A tryptophan sits in a loop of beta-2-microglobulin from the channel catfish, Ictalurus punctatus, just after a lysine and a glycine. Its side chain is the largest a protein normally offers, with a broad ring to pack against and an NH that can donate a hydrogen bond. This protein was the target for an antibody Fv, whose heavy and light variable domains were changed step by step, always starting from the running best. All structures and effects on binding described here were inferred by computation, not observed in an experiment.

The target: KESPPKIQVYSRNPGEFGKENTLICHVSDFHPPDITIDLLKNGEVIPNAEQTDLAFEKGWKFHLTKSVSFTPTSNDKFTCRVRHLKETKNISWEPDM

The starting antibody: VH: QVQLQESGPGLVKPSETLSLTCTVSGFSLSDYYWHWVRQAPGKGLEWLGVILTGKPTIYNTPFTSRLTISVDTSKNQFSLKLSSVTAADTAVYYCARGTPDDGFHWGQGTLVTVSS VL: EIVLTQSPDFQSVTPKEKVTITCRASQSIDDFLHWYQQKPDQSPKLLIKHATTLESGIPSRFSGSGSGTDFTLTINSLEAEDAATYYCQQTYSSPITFGQGTKLEIK

Structure prediction before any mutation:
Amino acid sequence: KESPPKIQVYSRNPGEFGKENTLICHVSDFHPPDITIDLLKNGEVIPNAEQTDLAFEKGWKFHLTKSVSFTPTSNDKFTCRVRHLKETKNISWEPDM
Amino acid sequence: QVQLQESGPGLVKPSETLSLTCTVSGFSLSDYYWHWVRQAPGKGLEWLGVILTGKPTIYNTPFTSRLTISVDTSKNQFSLKLSSVTAADTAVYYCARGTPDDGFHWGQGTLVTVSS
Amino acid sequence: EIVLTQSPDFQSVTPKEKVTITCRASQSIDDFLHWYQQKPDQSPKLLIKHATTLESGIPSRFSGSGSGTDFTLTINSLEAEDAATYYCQQTYSSPITFGQGTKLEIK
């Protein structure tokens, strides 16, 4: 049974501009497991992102986390782009958290 | 009825790579989830991993560094490679079909012995 | 990882008697519990899927019950051909795990 992903985008530390941090995108509750997760800076894929091993819980609902080091500035836009079953979702990182 | 047949060498030397192939008839690989399970002589069943619709593989944690599961859709086959084997990897290896809605349907199994 | 613990490990049983095998999960797995029969030198055979659903072609003397953490496989009126090792399996969460097995012998 198909299930669309739930997407959460956040940083490891408070989003202070000019300070090195980690951008995190956690994607959960999806099925089937075919999925593409990209972390973007101003629309371009950030290189060297790491992704957790695929796993499932609660009867074959899958979850993945993708993360990358970054240093945010006030002029930069960071998003998590998730492609699942030919649907594309873009979720922006909100630094004032 | 699902037909799964394991094939590969029955004897593998320590430190080498164990390589097995499961040939599937009656079903397309893209329609189901394809598993490898093993059973050491006189022991219980140990799940190794699953490949899902030709896309991301899930491995049992102890095997993540040594195990590769892959698919050849043109031959309707999926394969297992386990590197750096020891005597502890001696087992009957089974391929199986399984889905969230159904239990496993198993191949015949093939014994692989790791010995000098 | 979800551990499945079967009881008993071994049972010697007289034909036509009722046999009960239990499987306890270390956490709730809803009904994602399956039962298999394995005879010597054979692959496991699916008996019961999703705790209670009898697989097609399996004799009706086999039944399953339970949900959550406690599950039971029952064989009503045991037959000689039922001598085998029985395994429970959970498919609720990865990694998929099996119980340690229950060996039934016929006396």

Residues are numbered sequentially along each chain, not by an antibody scheme. Those marked heavy or light belong to the antibody.

The first step, heavy T99→Q in CDR-H3, was predicted to be tolerated, with no real gain. The antibody could not be placed reliably on the target with either threonine or the longer glutamine, so there were no contacts to compare. The starting design remained the running best.

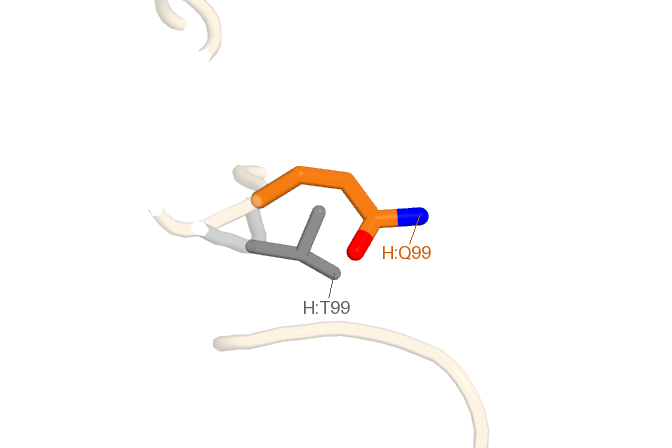
Heavy T99→Q, with the old side chain in gray and the new in orange; target residues, blue in the close-ups, are too distant to appear here. These views use one predicted model apiece and draw its polar contacts as dashes; the discussion ignores those that don't recur across predictions.

Heavy Y33→M in CDR-H1 and light Y92→T in CDR-L3 came together, and the pair was predicted to be damaging. Each removed an aromatic ring, but without a trustworthy placement before or after, the loss could not be traced to a contact or to either change. Both tyrosines stayed.

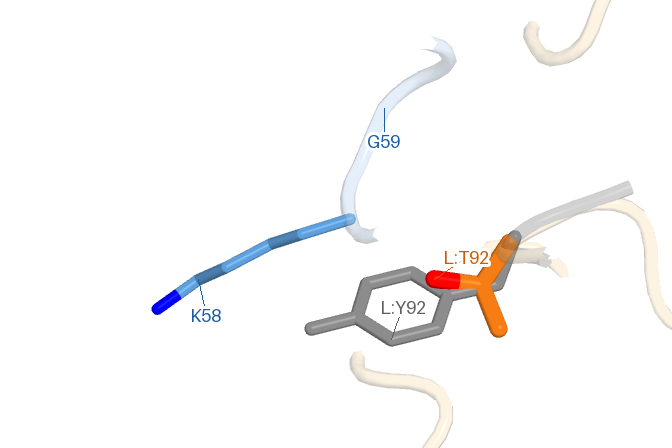
Light Y92→T, with target K58 and G59.

Heavy P100→E in CDR-H3 was predicted to be strongly advantageous. The antibody now took up a well-defined position, with the glutamate hydrogen bonding to target H31 and lying against both that histidine and the loop tryptophan, target W60. Proline restricts the backbone and has no polar side chain, so the gain may have come from a freer loop, from glutamate's reach, or from both. This design became the running best.

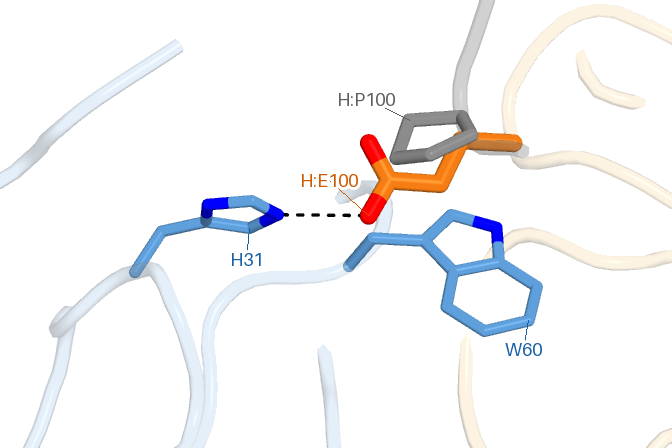
Heavy P100→E, with target H31 and W60.

The next step combined heavy H35→W with light I96→V, and the prediction was that it would be damaging. Heavy H35 had only grazed target W60, whereas the tryptophan packed against it, and light S93 gained a hydrogen bond to the backbone of target K58. But light I96 had rested on target F56 and W60, and the shorter valine kept just a faint touch on F56. That lost hydrophobic packing may have outweighed the gains, though neither change was tested alone. Both were dropped.

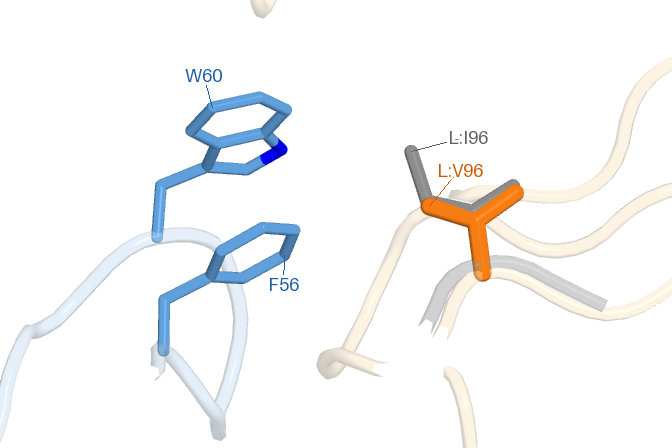
Light I96→V beside target F56 and W60.

Heavy G98→N in CDR-H3 was predicted to be damaging and was set aside. The glycine had made no lasting contact, and the asparagine merely brushed target W60. Elsewhere, heavy L52 gained packing on target P33 and F62, and light Y92 formed a backbone hydrogen bond with target K58. However, heavy P56 left target L54, and heavy E100 lost its hydrogen bond to target H31. The cost plausibly lay in these indirect losses.

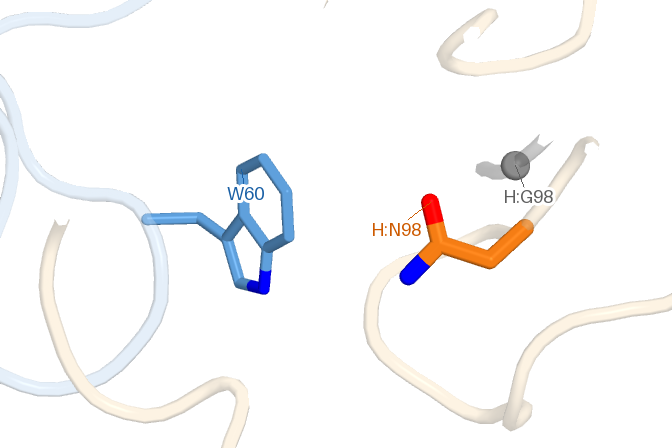
Heavy G98→N near target W60.

Two changes in CDR-H2, heavy T53→Y and heavy P56→Y, were together predicted to be highly advantageous. Heavy T53 had no stable contact, while the tyrosine reached target P33. Heavy P56 had met only target L54, while its replacement spread across target P33, D34 and L54. Aromatic rings stack well on proline, which may explain why this patch suited them.

Heavy L52 also picked up target F62, and light Y92 gained a backbone hydrogen bond with target K58. In exchange, heavy K55 gave up its packing and salt bridge with target D34, and heavy E100 its hydrogen bond to target H31. Both tyrosines joined the running best.

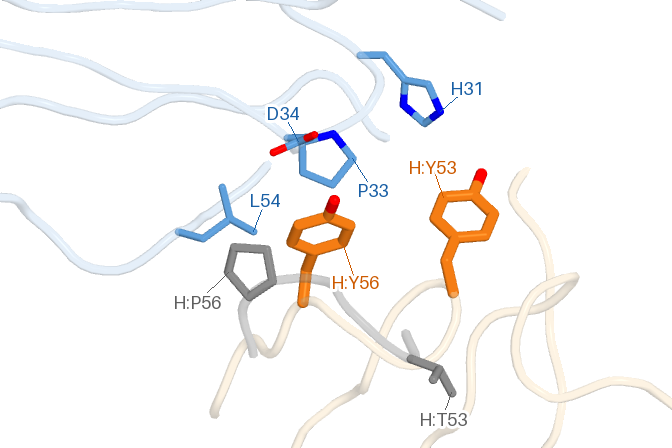
Heavy T53→Y and P56→Y, with target H31, P33, D34 and L54.

Heavy G98→N was then tried on this new background, where it was predicted to be advantageous and was kept. As before, a glycine with no steady contact became an asparagine that just skimmed target W60, so the contacts do not explain the gain. One possibility is that the earlier costs no longer applied, since heavy P56 and the hydrogen bond from heavy E100 to target H31 were already gone. The value of a change can depend on the sequence around it.

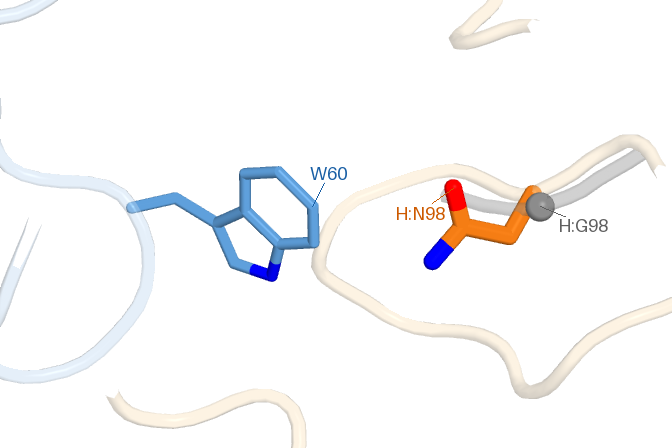
Heavy G98→N, shown with target W60.

Light Y92→W was predicted to be tolerated, leaving the running best as it was. Both residues made backbone-to-backbone hydrogen bonds with target K58 and G59 and leaned on K58. The larger ring added packing on target G59, and heavy E100 and D101 formed salt bridges with target K1. These extras brought no clear benefit, perhaps because salt bridges at a flexible chain end are often worth little.

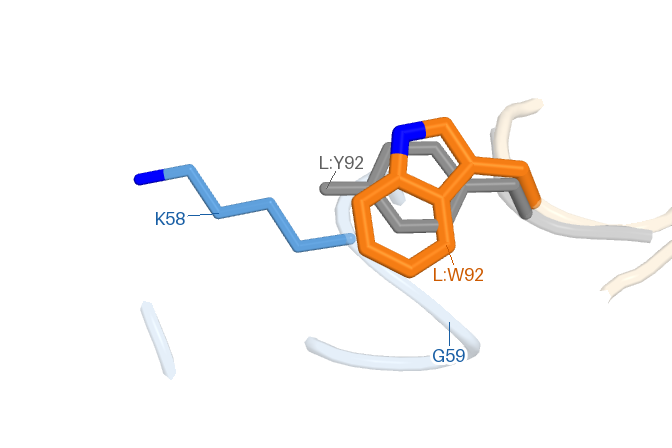
Light Y92→W alongside target K58 and G59.

For light T91→V, the predicted effect was neutral, and the threonine stayed. It had packed against target W60 and used its backbone to hydrogen bond to that residue. Valine, similar in shape but nonpolar, kept only the packing. Light F32 lost contact with target W60 while heavy E100 gained packing on target H31, apparently an even trade.

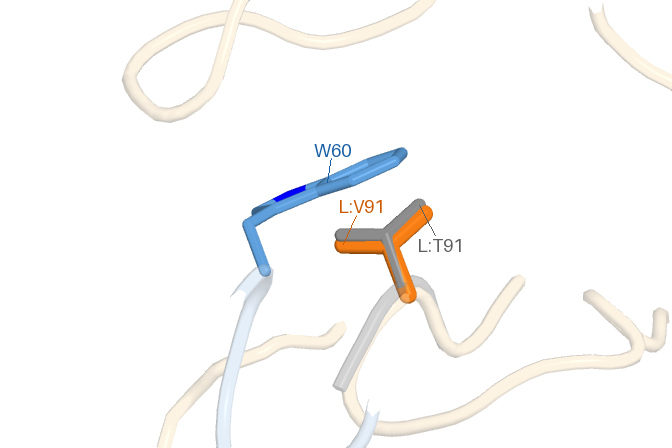
Light T91→V next to target W60.

A much larger residue at the same place, light T91→Y, was predicted to be tolerated too. The tyrosine lay against target W60 without the threonine's backbone hydrogen bond. Around that tryptophan, heavy H35 gained packing, heavy E100 swapped packing for a backbone hydrogen bond, and light F32 left it for target K58. The surroundings seemed able to rearrange at little cost or profit, and the change was not kept.

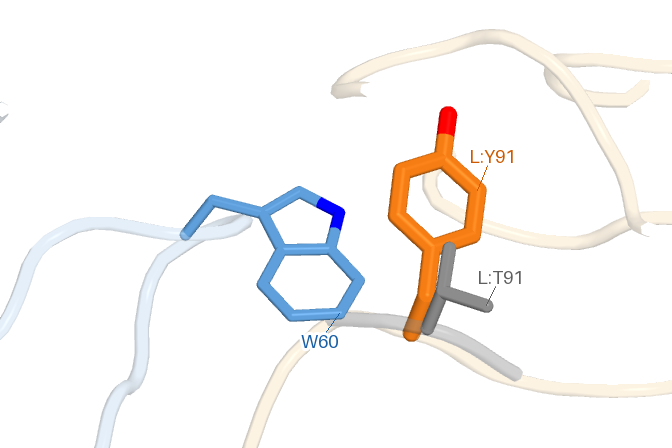
Light T91→Y with target W60.

The reversion heavy Y56→P was predicted to be severely damaging. In the running best, the tyrosine covered target P33 and D34 and hydrogen bonded to D34. Proline touched target P33 and L54 but let go of D34. Heavy Y53 also lost its hold on target H31 and P33, and heavy L52 moved from target F62 to P33. New contacts from heavy Y33 to target H31 and from heavy H35 to target W60 did not compensate. The tyrosine, which stayed, appeared both to grip the target and to help position the rest of CDR-H2.

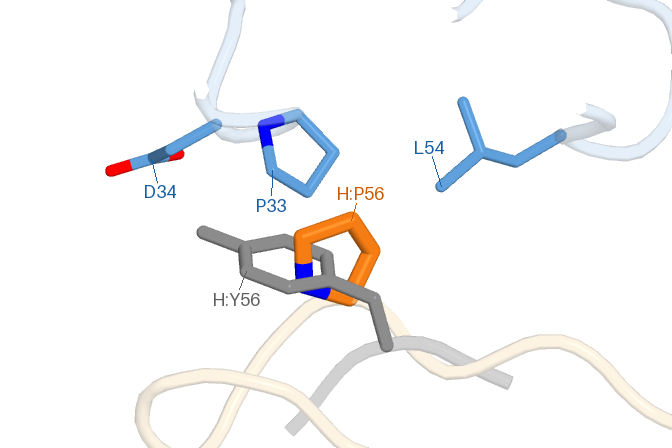
Heavy Y56→P, with target P33, D34 and L54.

Light S93→L was predicted to be very damaging and was discarded. Serine and leucine both packed against target E57, so the local contact did not explain the drop. Further off, heavy I58 lost target A55, and heavy E100 and light F32 came away from target W60. Heavy H35 and D102 engaged that tryptophan instead, and light F32 met target K58. Leucine may have unsettled the wider interface, although a partly similar shuffle had been harmless with light T91→Y.

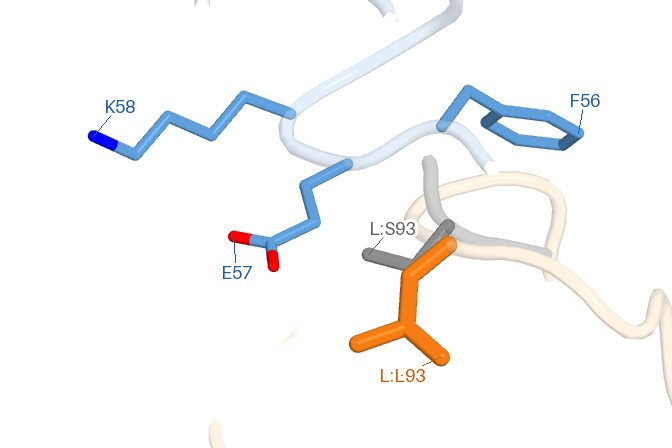
Light S93→L among target F56, E57 and K58.

Light Y92→N was predicted to be tolerated, without displacing the running best. Asparagine preserved the backbone hydrogen bonds with target K58 and G59 and the packing on K58, and added a hydrogen bond to the G59 backbone. Heavy I58 slipped off target A55. With tyrosine, tryptophan and asparagine faring alike, this position probably worked mainly through its backbone.

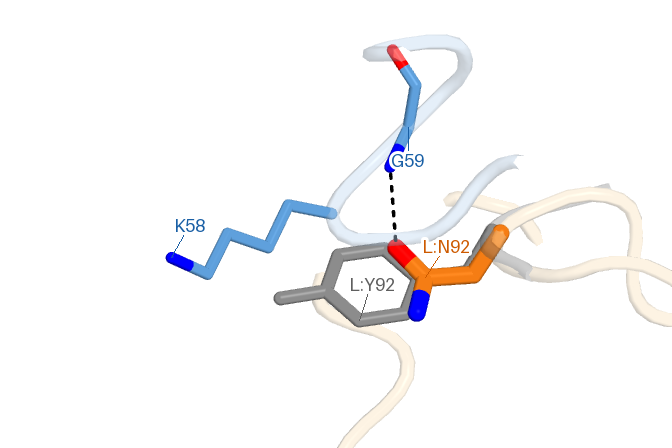
Light Y92→N beside target K58 and G59.

With light S94→W, the predicted effect was severely damaging. The serine had nestled against target F56, hydrogen bonding to its backbone through both main chain and side chain. With tryptophan, the antibody no longer had a dependable position on the target. A small hydroxyl suits such a close approach, and there was probably no room for a bulky ring. The serine was retained.

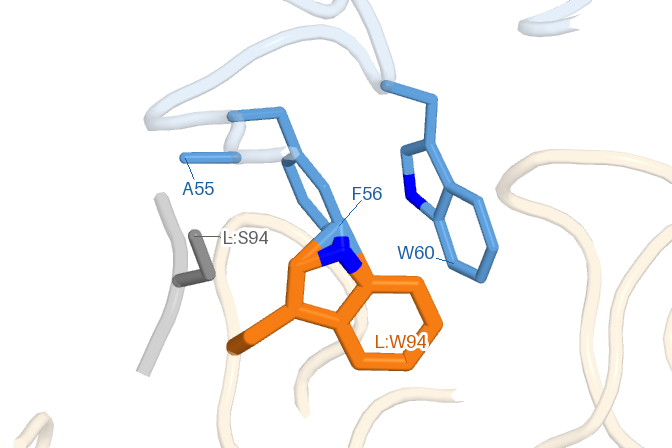
Light S94→W, with target A55, F56 and W60.

Light T91→I was predicted to make little difference and was not carried forward. The threonine's packing and backbone hydrogen bond with target W60 gave way to glancing contacts with target F56, G59 and W60. As with valine, heavy E100 gained target H31 and light F32 lost target W60. None of the replacements here kept that hydrogen bond, which suggests it was dispensable.

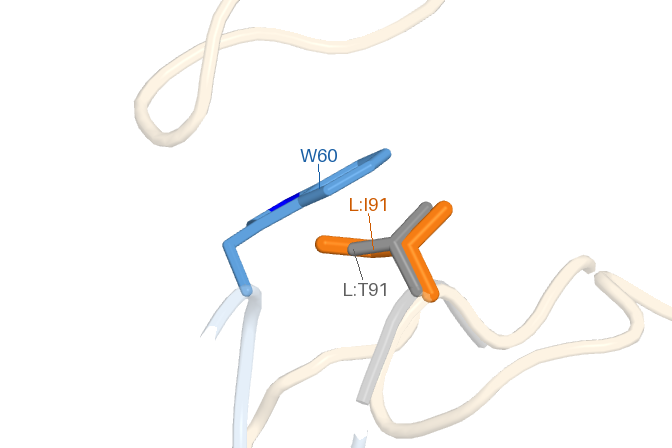
Light T91→I near target W60.

Light S93→I was predicted to be tolerated, though no improvement, so serine stayed. Isoleucine likewise rested on target E57. Heavy E100 gained packing on target H31 and light Y92 on target G59, while light F32 lost target W60. Since isoleucine and leucine share a size and a nonpolar character, neither property alone explains the leucine result. Their different branching may matter, but the contacts do not settle it.

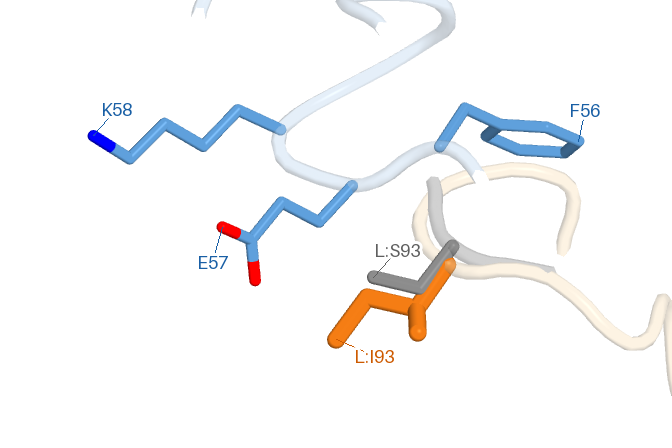
Light S93→I, with target F56, E57 and K58.

The reversion heavy Y53→T was predicted to be damaging. The tyrosine had hydrogen bonded to target H31 and packed against target P33, and threonine held neither, presumably for lack of reach. Heavy I58 lost target F62 and light I96 lost target W60, while heavy E100 gained a salt bridge with target K1. The tyrosine was kept. Each new CDR-H2 tyrosine thus contributed, with the larger predicted penalty for reverting heavy Y56.

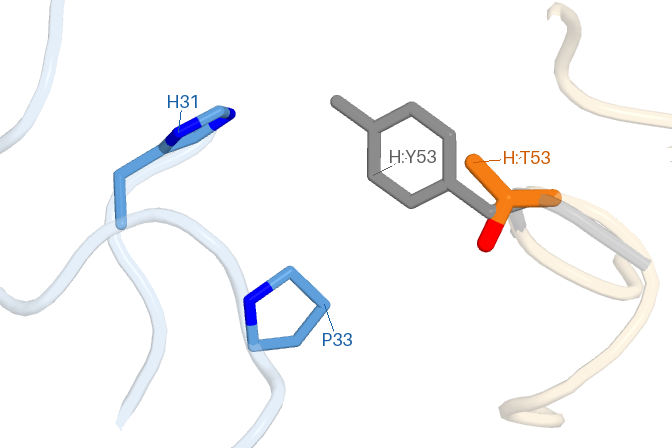
Heavy Y53→T beside target H31 and P33.

The best design overall carried heavy T53→Y, P56→Y, G98→N and P100→E, with the light chain unchanged. Together these were predicted to be strongly advantageous over the start, and the interface was modelled with confidence.

Its sequence: VH: QVQLQESGPGLVKPSETLSLTCTVSGFSLSDYYWHWVRQAPGKGLEWLGVILYGKYTIYNTPFTSRLTISVDTSKNQFSLKLSSVTAADTAVYYCARNTEDDGFHWGQGTLVTVSS VL: EIVLTQSPDFQSVTPKEKVTITCRASQSIDDFLHWYQQKPDQSPKLLIKHATTLESGIPSRFSGSGSGTDFTLTINSLEAEDAATYYCQQTYSSPITFGQGTKLEIK

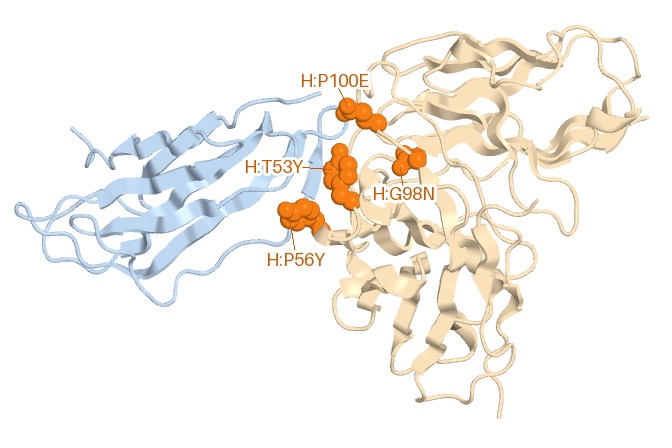
The whole final complex, with the target in pale blue, the antibody in pale orange and the side chains that differ from the start as orange spheres.

The predictions favored a binder that surrounds target W60 with aromatic and aliphatic surface, here from heavy Y33 and E100 and light F32, T91 and I96. Glutamate was much preferred to proline at heavy 100, and asparagine at heavy 98 helped only once the CDR-H2 tyrosines were present. On the patch formed by target H31, P33 and D34, the predictions favored tyrosines at heavy 53 and 56, which can both pack and hydrogen bond. Nonpolar side chains covered the neighboring surface, with heavy I58 on target L54, A55, F56 and F62, and heavy L52 on F62.

Along target F56 to G59, the favored arrangement was a CDR-L3 that pairs backbone to backbone, with a small serine at light 94. Light 91 and 92 accepted varied side chains without gain. The things to avoid were tryptophan at light 94, leucine at light 93 and reverting either CDR-H2 tyrosine. Heavy H35→W with light I96→V, and heavy Y33→M with light Y92→T, were also disfavored, though each was tested only as a pair.